Engineer: The target is a YlxR domain-containing protein from Clostridia, possibly a single domain of it: MKAKKVPMRMCLGCQEMKPKKELLRIVKKAHSDDVQVDLTGKISGRGCYVCRNIDCLEKALKSKRIEKALECPLPENLVDIIRKEVVNEQ

The starting nanobody is: QVQLVETGGGLVQPGGSLRLSCTASGFTFSSHAMNWVRQAPGKGLEWLSGISDDGSKTYYADSVKGRFTISRDNAKNTLYLQMNSLQPDDTAVYFCARVDSPYDHNAVDYWGQGTQVTVSS

A model of the two together, with the target as the first chain:
């Protein structure tokens, strides 16, 4: 029976599997402490995903799942950038 | 073409056990990590468990840890999920999924059609 090809990732907010293209990717770049939003999907490094809505973002931030997934702390300025990206999507 | 076929679902009473199987073809099974994911009625897709390509590493969602066991037999191209202590909340369609990333153990690309598990008195 033919399998369906749907690239899926877990949202760290709601913890549901979602189509990759519906999610915002946050990446810790390889060999660096640099963490950023990855709008292209092409930045090498450890990545994680969050739905593009404020409820999921706040859940992921409050639970520290983003920091756990990236194995590093989140700079405050990056948190502000992520919120801005999510608000602009709304 | 990639094929993933889940079997082993059915009706079971609370406290019961089931073993799901997923038979893979159309790719080198032993070169890919694999996941189990479920969808309860009216709910989203819940990641449950993952296993590395050689079976040496396993991962579980907190909701199933201690009750479910993922395993694989690369000689038979088959993924397994042993489910014990089943409760009504475990009622869902269970999907086998192929991992598509060397970095993320839950980054999946191909999905099977699913097998129904119903836990009911």
């Amino acid at each position: 029976m033919k399998a369906k090809k749907v690239p899926m990732r877990m949202c760290l907010g709601c913890q549901e599997m979602k189509p990759k293209k519906e999610l915002l990717r946050i990446v810790k770049k390889a060999h660096s402490d640099d963490v950023q939003v990855d709008l292209t999907g092409k930045i090498s490094g450890r990545g994680c995903y969050v739905c593009r809505n404020i409820d999921c973002l706040e859940k992921a931030l409050k639970s520290k799942r983003i920091e756990k997934a990236l194995e590093c702390p989140l700079p405050e300025n990056l948190v502000d950038i992520i919120r801005k990206e999510v608000v602009n999507e709304q | 073409q990639v094929q993933l076929v889940e079997t082993g679902g059915g009706l079971v009473q609370p406290g019961g056990s089931l073993r799901l199987s997923c038979t893979a073809s159309g790719f080198t099974f032993s070169s890919h990590a694999m996941n189990w994911v479920r969808q309860a009625p009216g709910k989203g897709l819940e990641w449950l468990s993952g296993i590395s390509d050689d079976g040496s590493k396993t991962y579980y969602a907190d909701s199933v840890k201690g009750r479910f066991t993922i395993s694989r037999d690369n000689a038979k191209n088959t993924l397994y999920l042993q489910m014990n202590s089943l409760q009504p909340d475990d009622t869902a369609v269970y999907f086998c999924a192929r991992v598509d990333s060397p970095y993320d153990h839950n980054a999946v690309d191909y999905w099977g059609q699913g097998t129904q598990v119903t836990v009911s008195s």

Where does it sit?

Analyst: Along the target's N-terminal stretch, where binder V108, D109 and W111 form backbone hydrogen bonds, while binder L45 and W47 cover target M17. Numbering is sequential along each chain, not an antibody scheme. Every structure and binding outcome here is computed, not measured.

Engineer: What about V to L at position 108 with D to V at position 109, in CDR3?

Analyst: Computed binding drops sharply. The original residues bond to the backbone of target M8 and V6. The variant cannot be placed reliably, so its contacts offer no explanation.

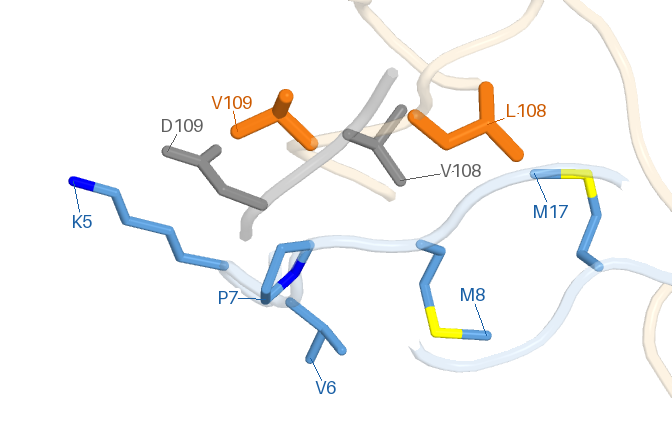
V to L at position 108 and D to V at position 109 (old gray, new orange), beside target V6 and M8 (blue). Throughout, dashed lines are the polar contacts of just the one model drawn; the discussion ignores those that don't recur across predictions.

Engineer: D to H at position 104 with Y to D at position 110?

Analyst: This is less likely to bind, by the model. H104 reaches target G47, but D110 gives up the tyrosine's contact with target A3 and K5. The pose shifts, and the binder's N-terminus loses contacts.

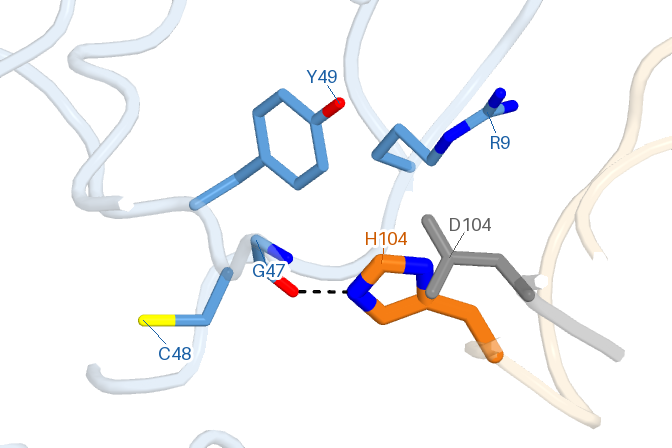
D to H at position 104, with target R9 and G47.

Engineer: A to G at position 33 with N to G at position 106?

Analyst: Computed binding goes up, making this the incumbent, the design later steps build on. Position 33, in CDR1, has no steady contact either way. N106 only grazes the target, whereas G106 bonds to target M10's backbone, perhaps helped by glycine's flexibility. Binder W47 and Y103 also gain backbone bonds, though neither substitution can be credited alone.

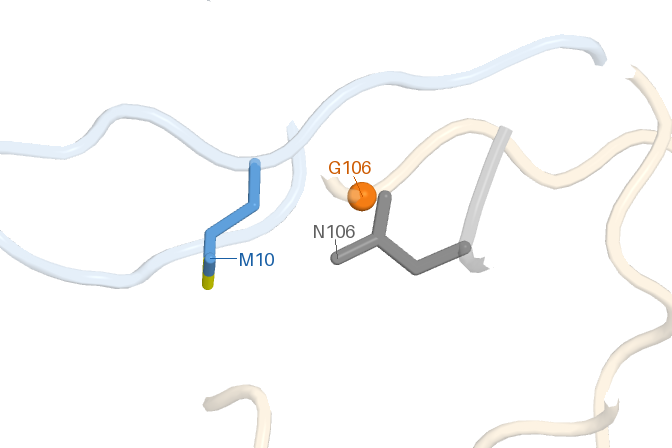
N to G at position 106, with target M10.

Engineer: Y to S at position 103 with V to I at position 108?

Analyst: The model finds binding far less likely. Both positions keep their backbone bonds, but I108 loses valine's packing against target M8, and the bonds to target M10 and Q15 disappear.

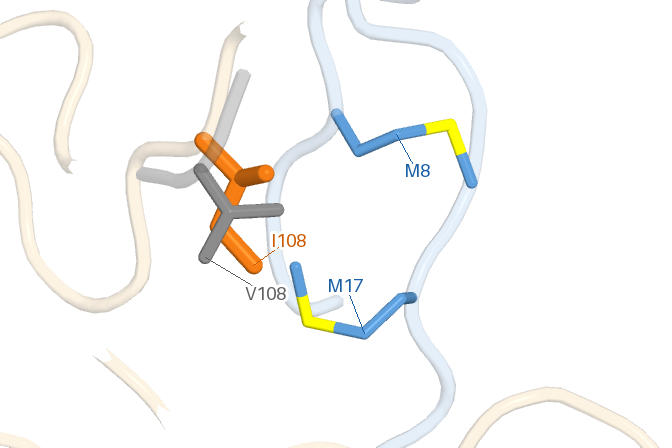
V to I at position 108, with target M8 and M17.

Engineer: H to I at position 105?

Analyst: Computed binding is about unchanged, so histidine stays. Isoleucine keeps the backbone bond to target G47 and contact with A69, but leaves C48, and binder G106 loses its bond.

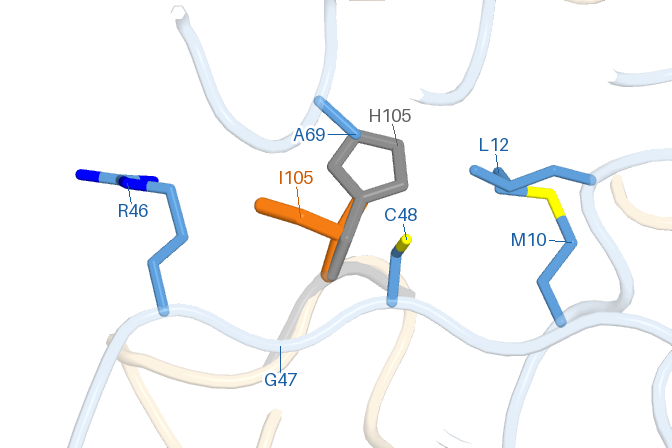
H to I at position 105, with target G47, C48 and A69.

Engineer: Y to N at position 103 with G to I at position 106?

Analyst: It is about as likely to bind, by the model, and the incumbent stands. Both backbone bonds survive. I106 adds hydrophobic contact with target M10 and M17, possibly offsetting contacts lost by binder L45 and W47.

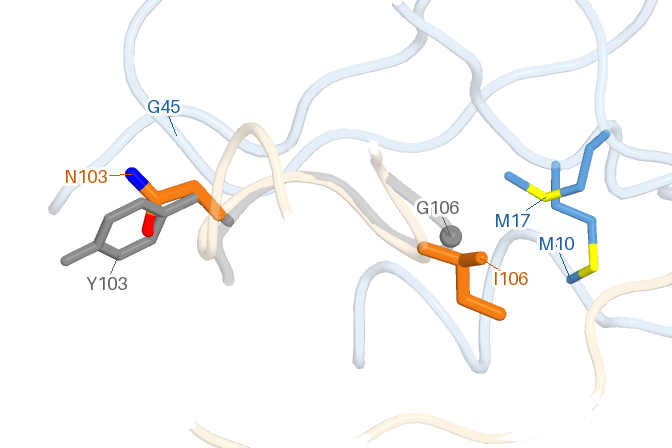
Y to N at position 103 and G to I at position 106, with target M10, M17 and G45.

Engineer: D to E at position 104 with A to S at position 107?

Analyst: This step raises computed binding and becomes the incumbent. E104 keeps aspartate's salt bridge to target R25 and hydrogen bond to Y49, but loses the bridge to R9. S107 rests against target R9 as alanine does, and binder W47 gains packing with target Q15. These contacts don't clearly explain the gain.

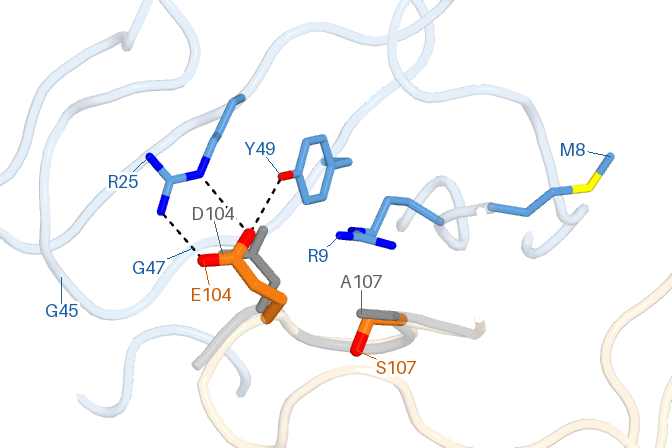
D to E at position 104 and A to S at position 107, with target R9, R25 and Y49.

Engineer: H to W at position 105 with G to V at position 106?

Analyst: Computed binding falls steeply. Tryptophan loses histidine's hold on target G47, C48 and A69. Valine touches target M10 and M17 but lacks glycine's backbone bond.

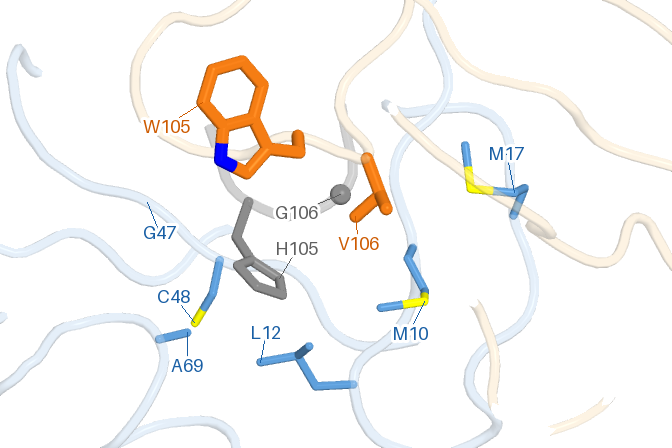
H to W at position 105 and G to V at position 106, with target M10 and G47.

Engineer: G to Y at position 106 with V to N at position 108?

Analyst: By the model, that is much less likely to bind. Y106 trades the backbone bond to target M10 for packing, and polar N108 loses valine's hydrophobic contact with target M17.

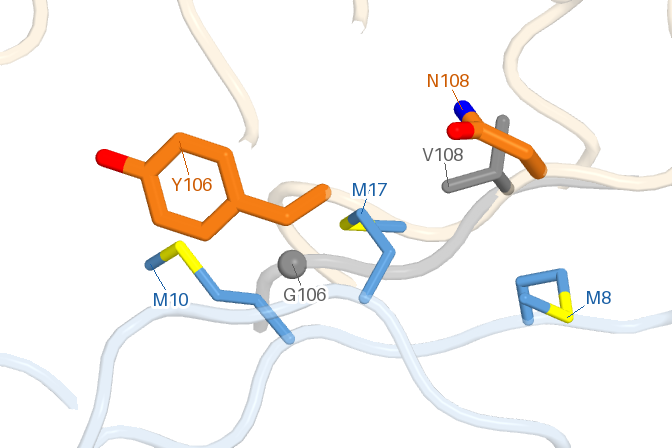
G to Y at position 106 and V to N at position 108, with target M10 and M17.

Engineer: E to D at position 104 with G to D at position 106?

Analyst: Computed binding goes far down. D104 loses target R25 and Y49. D106 loses the backbone bond and brings a charge near the target's methionines, probably a poor match.

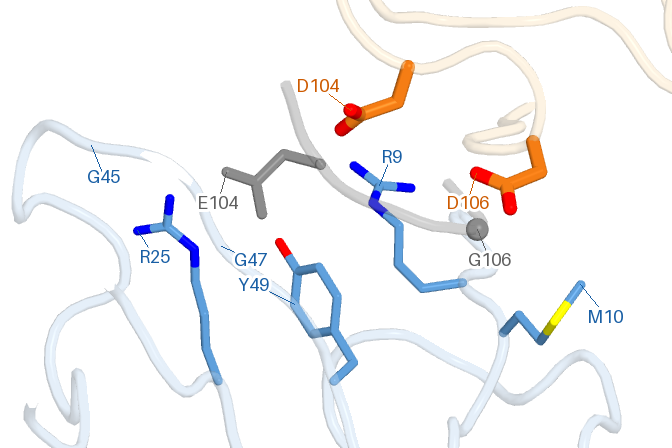
E to D at position 104 and G to D at position 106, with target M10, R25 and Y49.

Engineer: Y to L at position 103?

Analyst: Computed binding holds roughly level, and tyrosine stays. Either residue bonds to target G47 through its backbone, suggesting the ring is dispensable here.

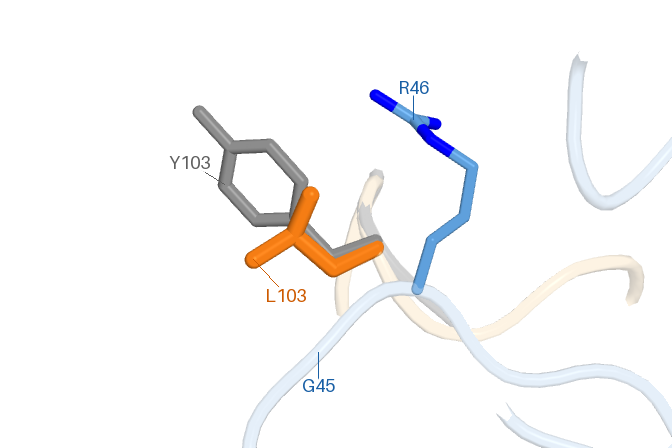
Y to L at position 103, with target G45 and R46.

Engineer: E to D at position 104 with H to P at position 105?

Analyst: Binding becomes less likely, by the model. D104 loses the bridge to target R25, and P105 makes no steady contact. Proline restricts the backbone and lacks an amide hydrogen, which may explain the loop's lost bonds to target G47 and M10.

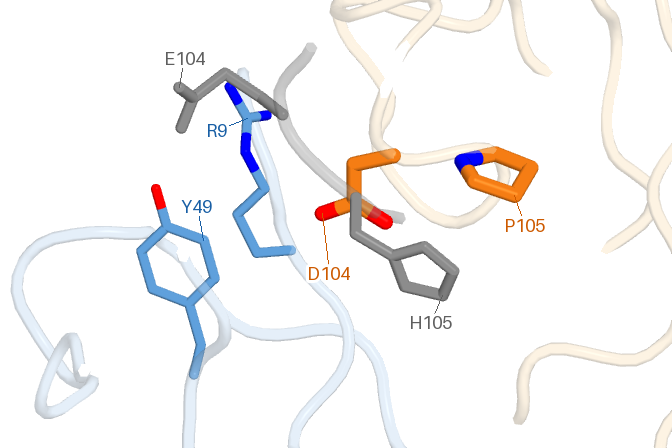
E to D at position 104 and H to P at position 105, with target R9 and Y49 and the old binder overlaid on the new pose.

Engineer: G to F at position 106 with D to W at position 109?

Analyst: Computed binding declines greatly. Both keep their backbone bonds and add packing, F106 against target M10 and W109 against target K5 and P7. Losses elsewhere, including binder D100's salt bridge to target R9, may outweigh that.

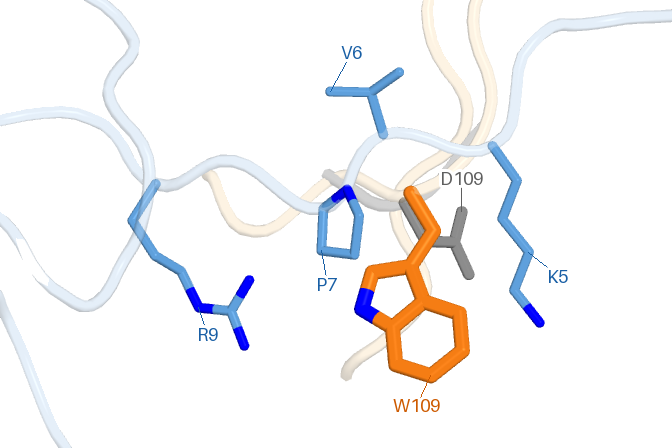
D to W at position 109, with target K5 and P7.

Engineer: H to I at position 105, on the present incumbent?

Analyst: The model makes this more likely to bind, and it is carried forward. Isoleucine leaves target G47, C48 and A69 for hydrophobic M10. Binder G106 loses its bond, but binder D62 gains a salt bridge to target R65. The same substitution is neutral without E104 and S107, so its benefit appears to depend on those neighbours.

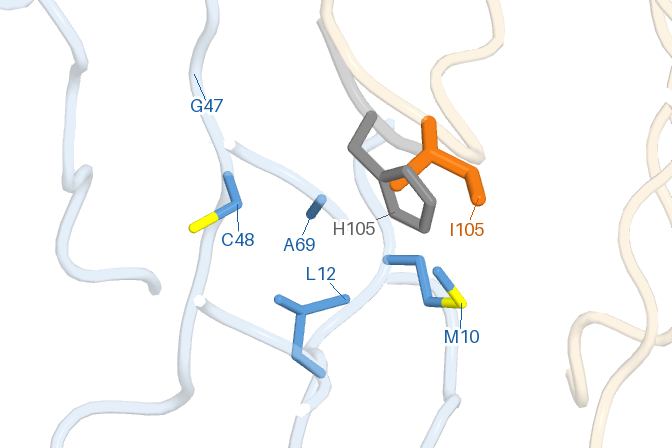
H to I at position 105, with target M10, G47 and A69.

Engineer: G to L at position 106 with V to F at position 108?

Analyst: There is a large fall in computed binding. L106 and F108 gain packing with target M10 and M8, but binder V2, Q3 and V37 lose contacts, perhaps because the added bulk displaces the framework.

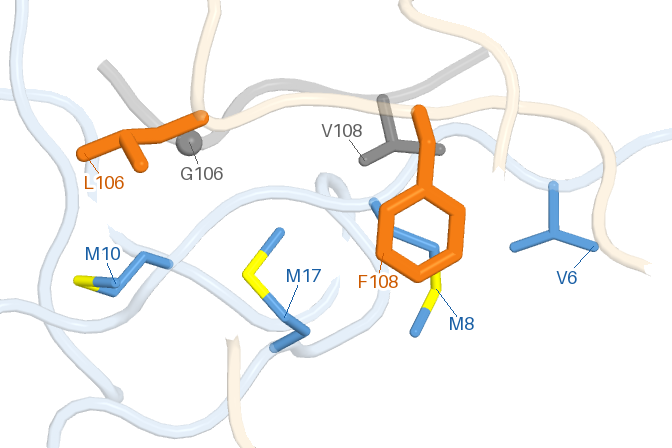
G to L at position 106 and V to F at position 108, with target M8, M10 and M17.

Engineer: E to M at position 104?

Analyst: Computed binding goes down. In the incumbent, glutamate bridges target R9 and R25 and hydrogen-bonds to Y49, while neutral methionine merely brushes G47. This lone substitution suggests the carboxylate matters.

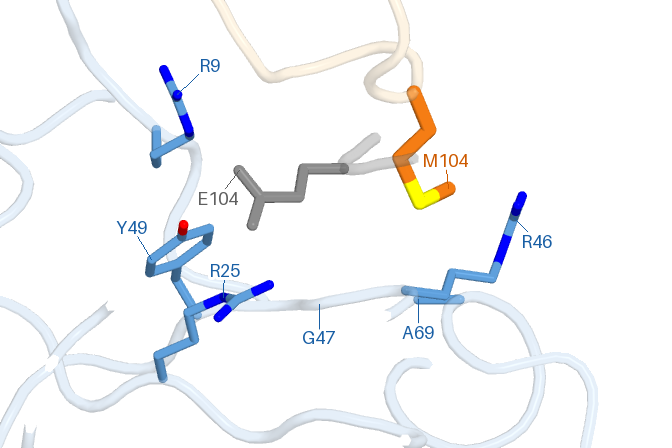
E to M at position 104, with target R9, R25 and Y49.

Engineer: I to W at position 105 with V to S at position 108?

Analyst: That pair is less likely to bind, by the model. Tryptophan spreads beyond target M10 to L12, R65, K68 and A69, but small, polar serine loses target M17, which may cost more.

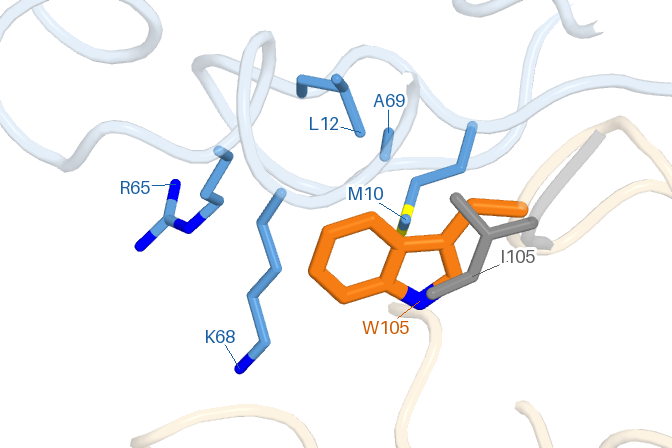
I to W at position 105, with target M10, L12 and R65.

Engineer: S to R at position 107 with D to N at position 109?

Analyst: Computed binding drops heavily despite new hydrogen bonds. R107 puts positive charge beside target R9 and R25, N109 removes a negative charge, and binder D100 loses its salt bridge. Repulsion is a plausible cause.

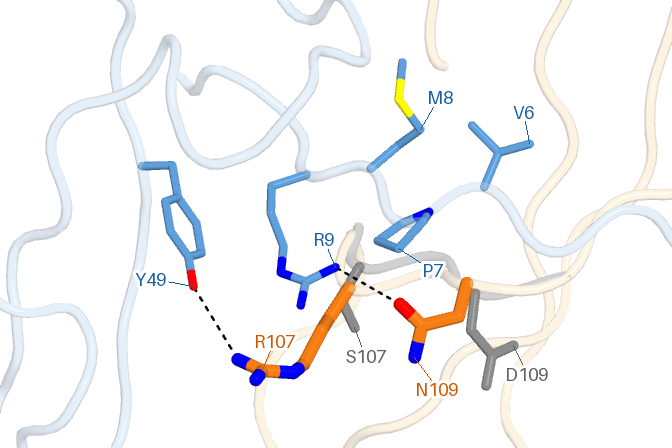
S to R at position 107 and D to N at position 109, with target P7, R9 and Y49.

Engineer: Which design comes out best?

Analyst: The one carrying G33, E104, I105, G106 and S107. Its interface is confidently predicted, and by the model it is far more likely to bind than the start: QVQLVETGGGLVQPGGSLRLSCTASGFTFSSHGMNWVRQAPGKGLEWLSGISDDGSKTYYADSVKGRFTISRDNAKNTLYLQMNSLQPDDTAVYFCARVDSPYEIGSVDYWGQGTQVTVSS

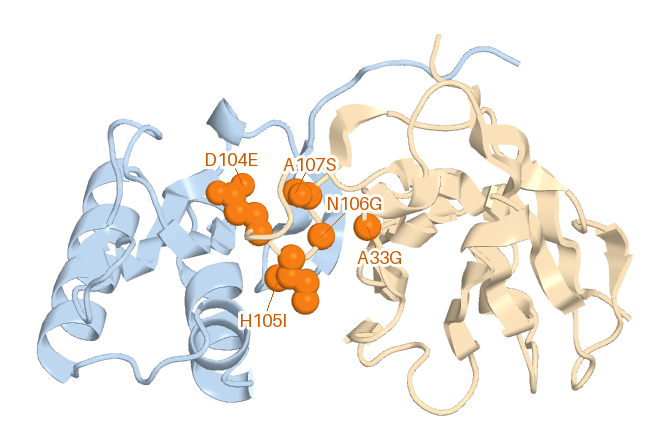
The final complex, target pale blue and binder pale orange, with changed side chains as orange spheres.

Engineer: What does this target want from a binder?

Analyst: The predictions favor backbone pairing through binder positions 108, 109 and 111, with hydrophobic L45, W47, V108 and W111 covering the target's methionines. They favor acidic side chains at binder positions 100 and 104, facing the target's R9 and R25 patch, and isoleucine at 105 alongside E104 and a small, neutral S107. Position 103 seems to work mainly through its backbone.

Glycine at 106 and valine at 108 look safest, although their replacements all come paired with other substitutions, and isoleucine at 106 is tolerated in one pair. The predictions argue against positive charge near the target's arginines, and against bulk that adds local contact at the expense of the surrounding interface.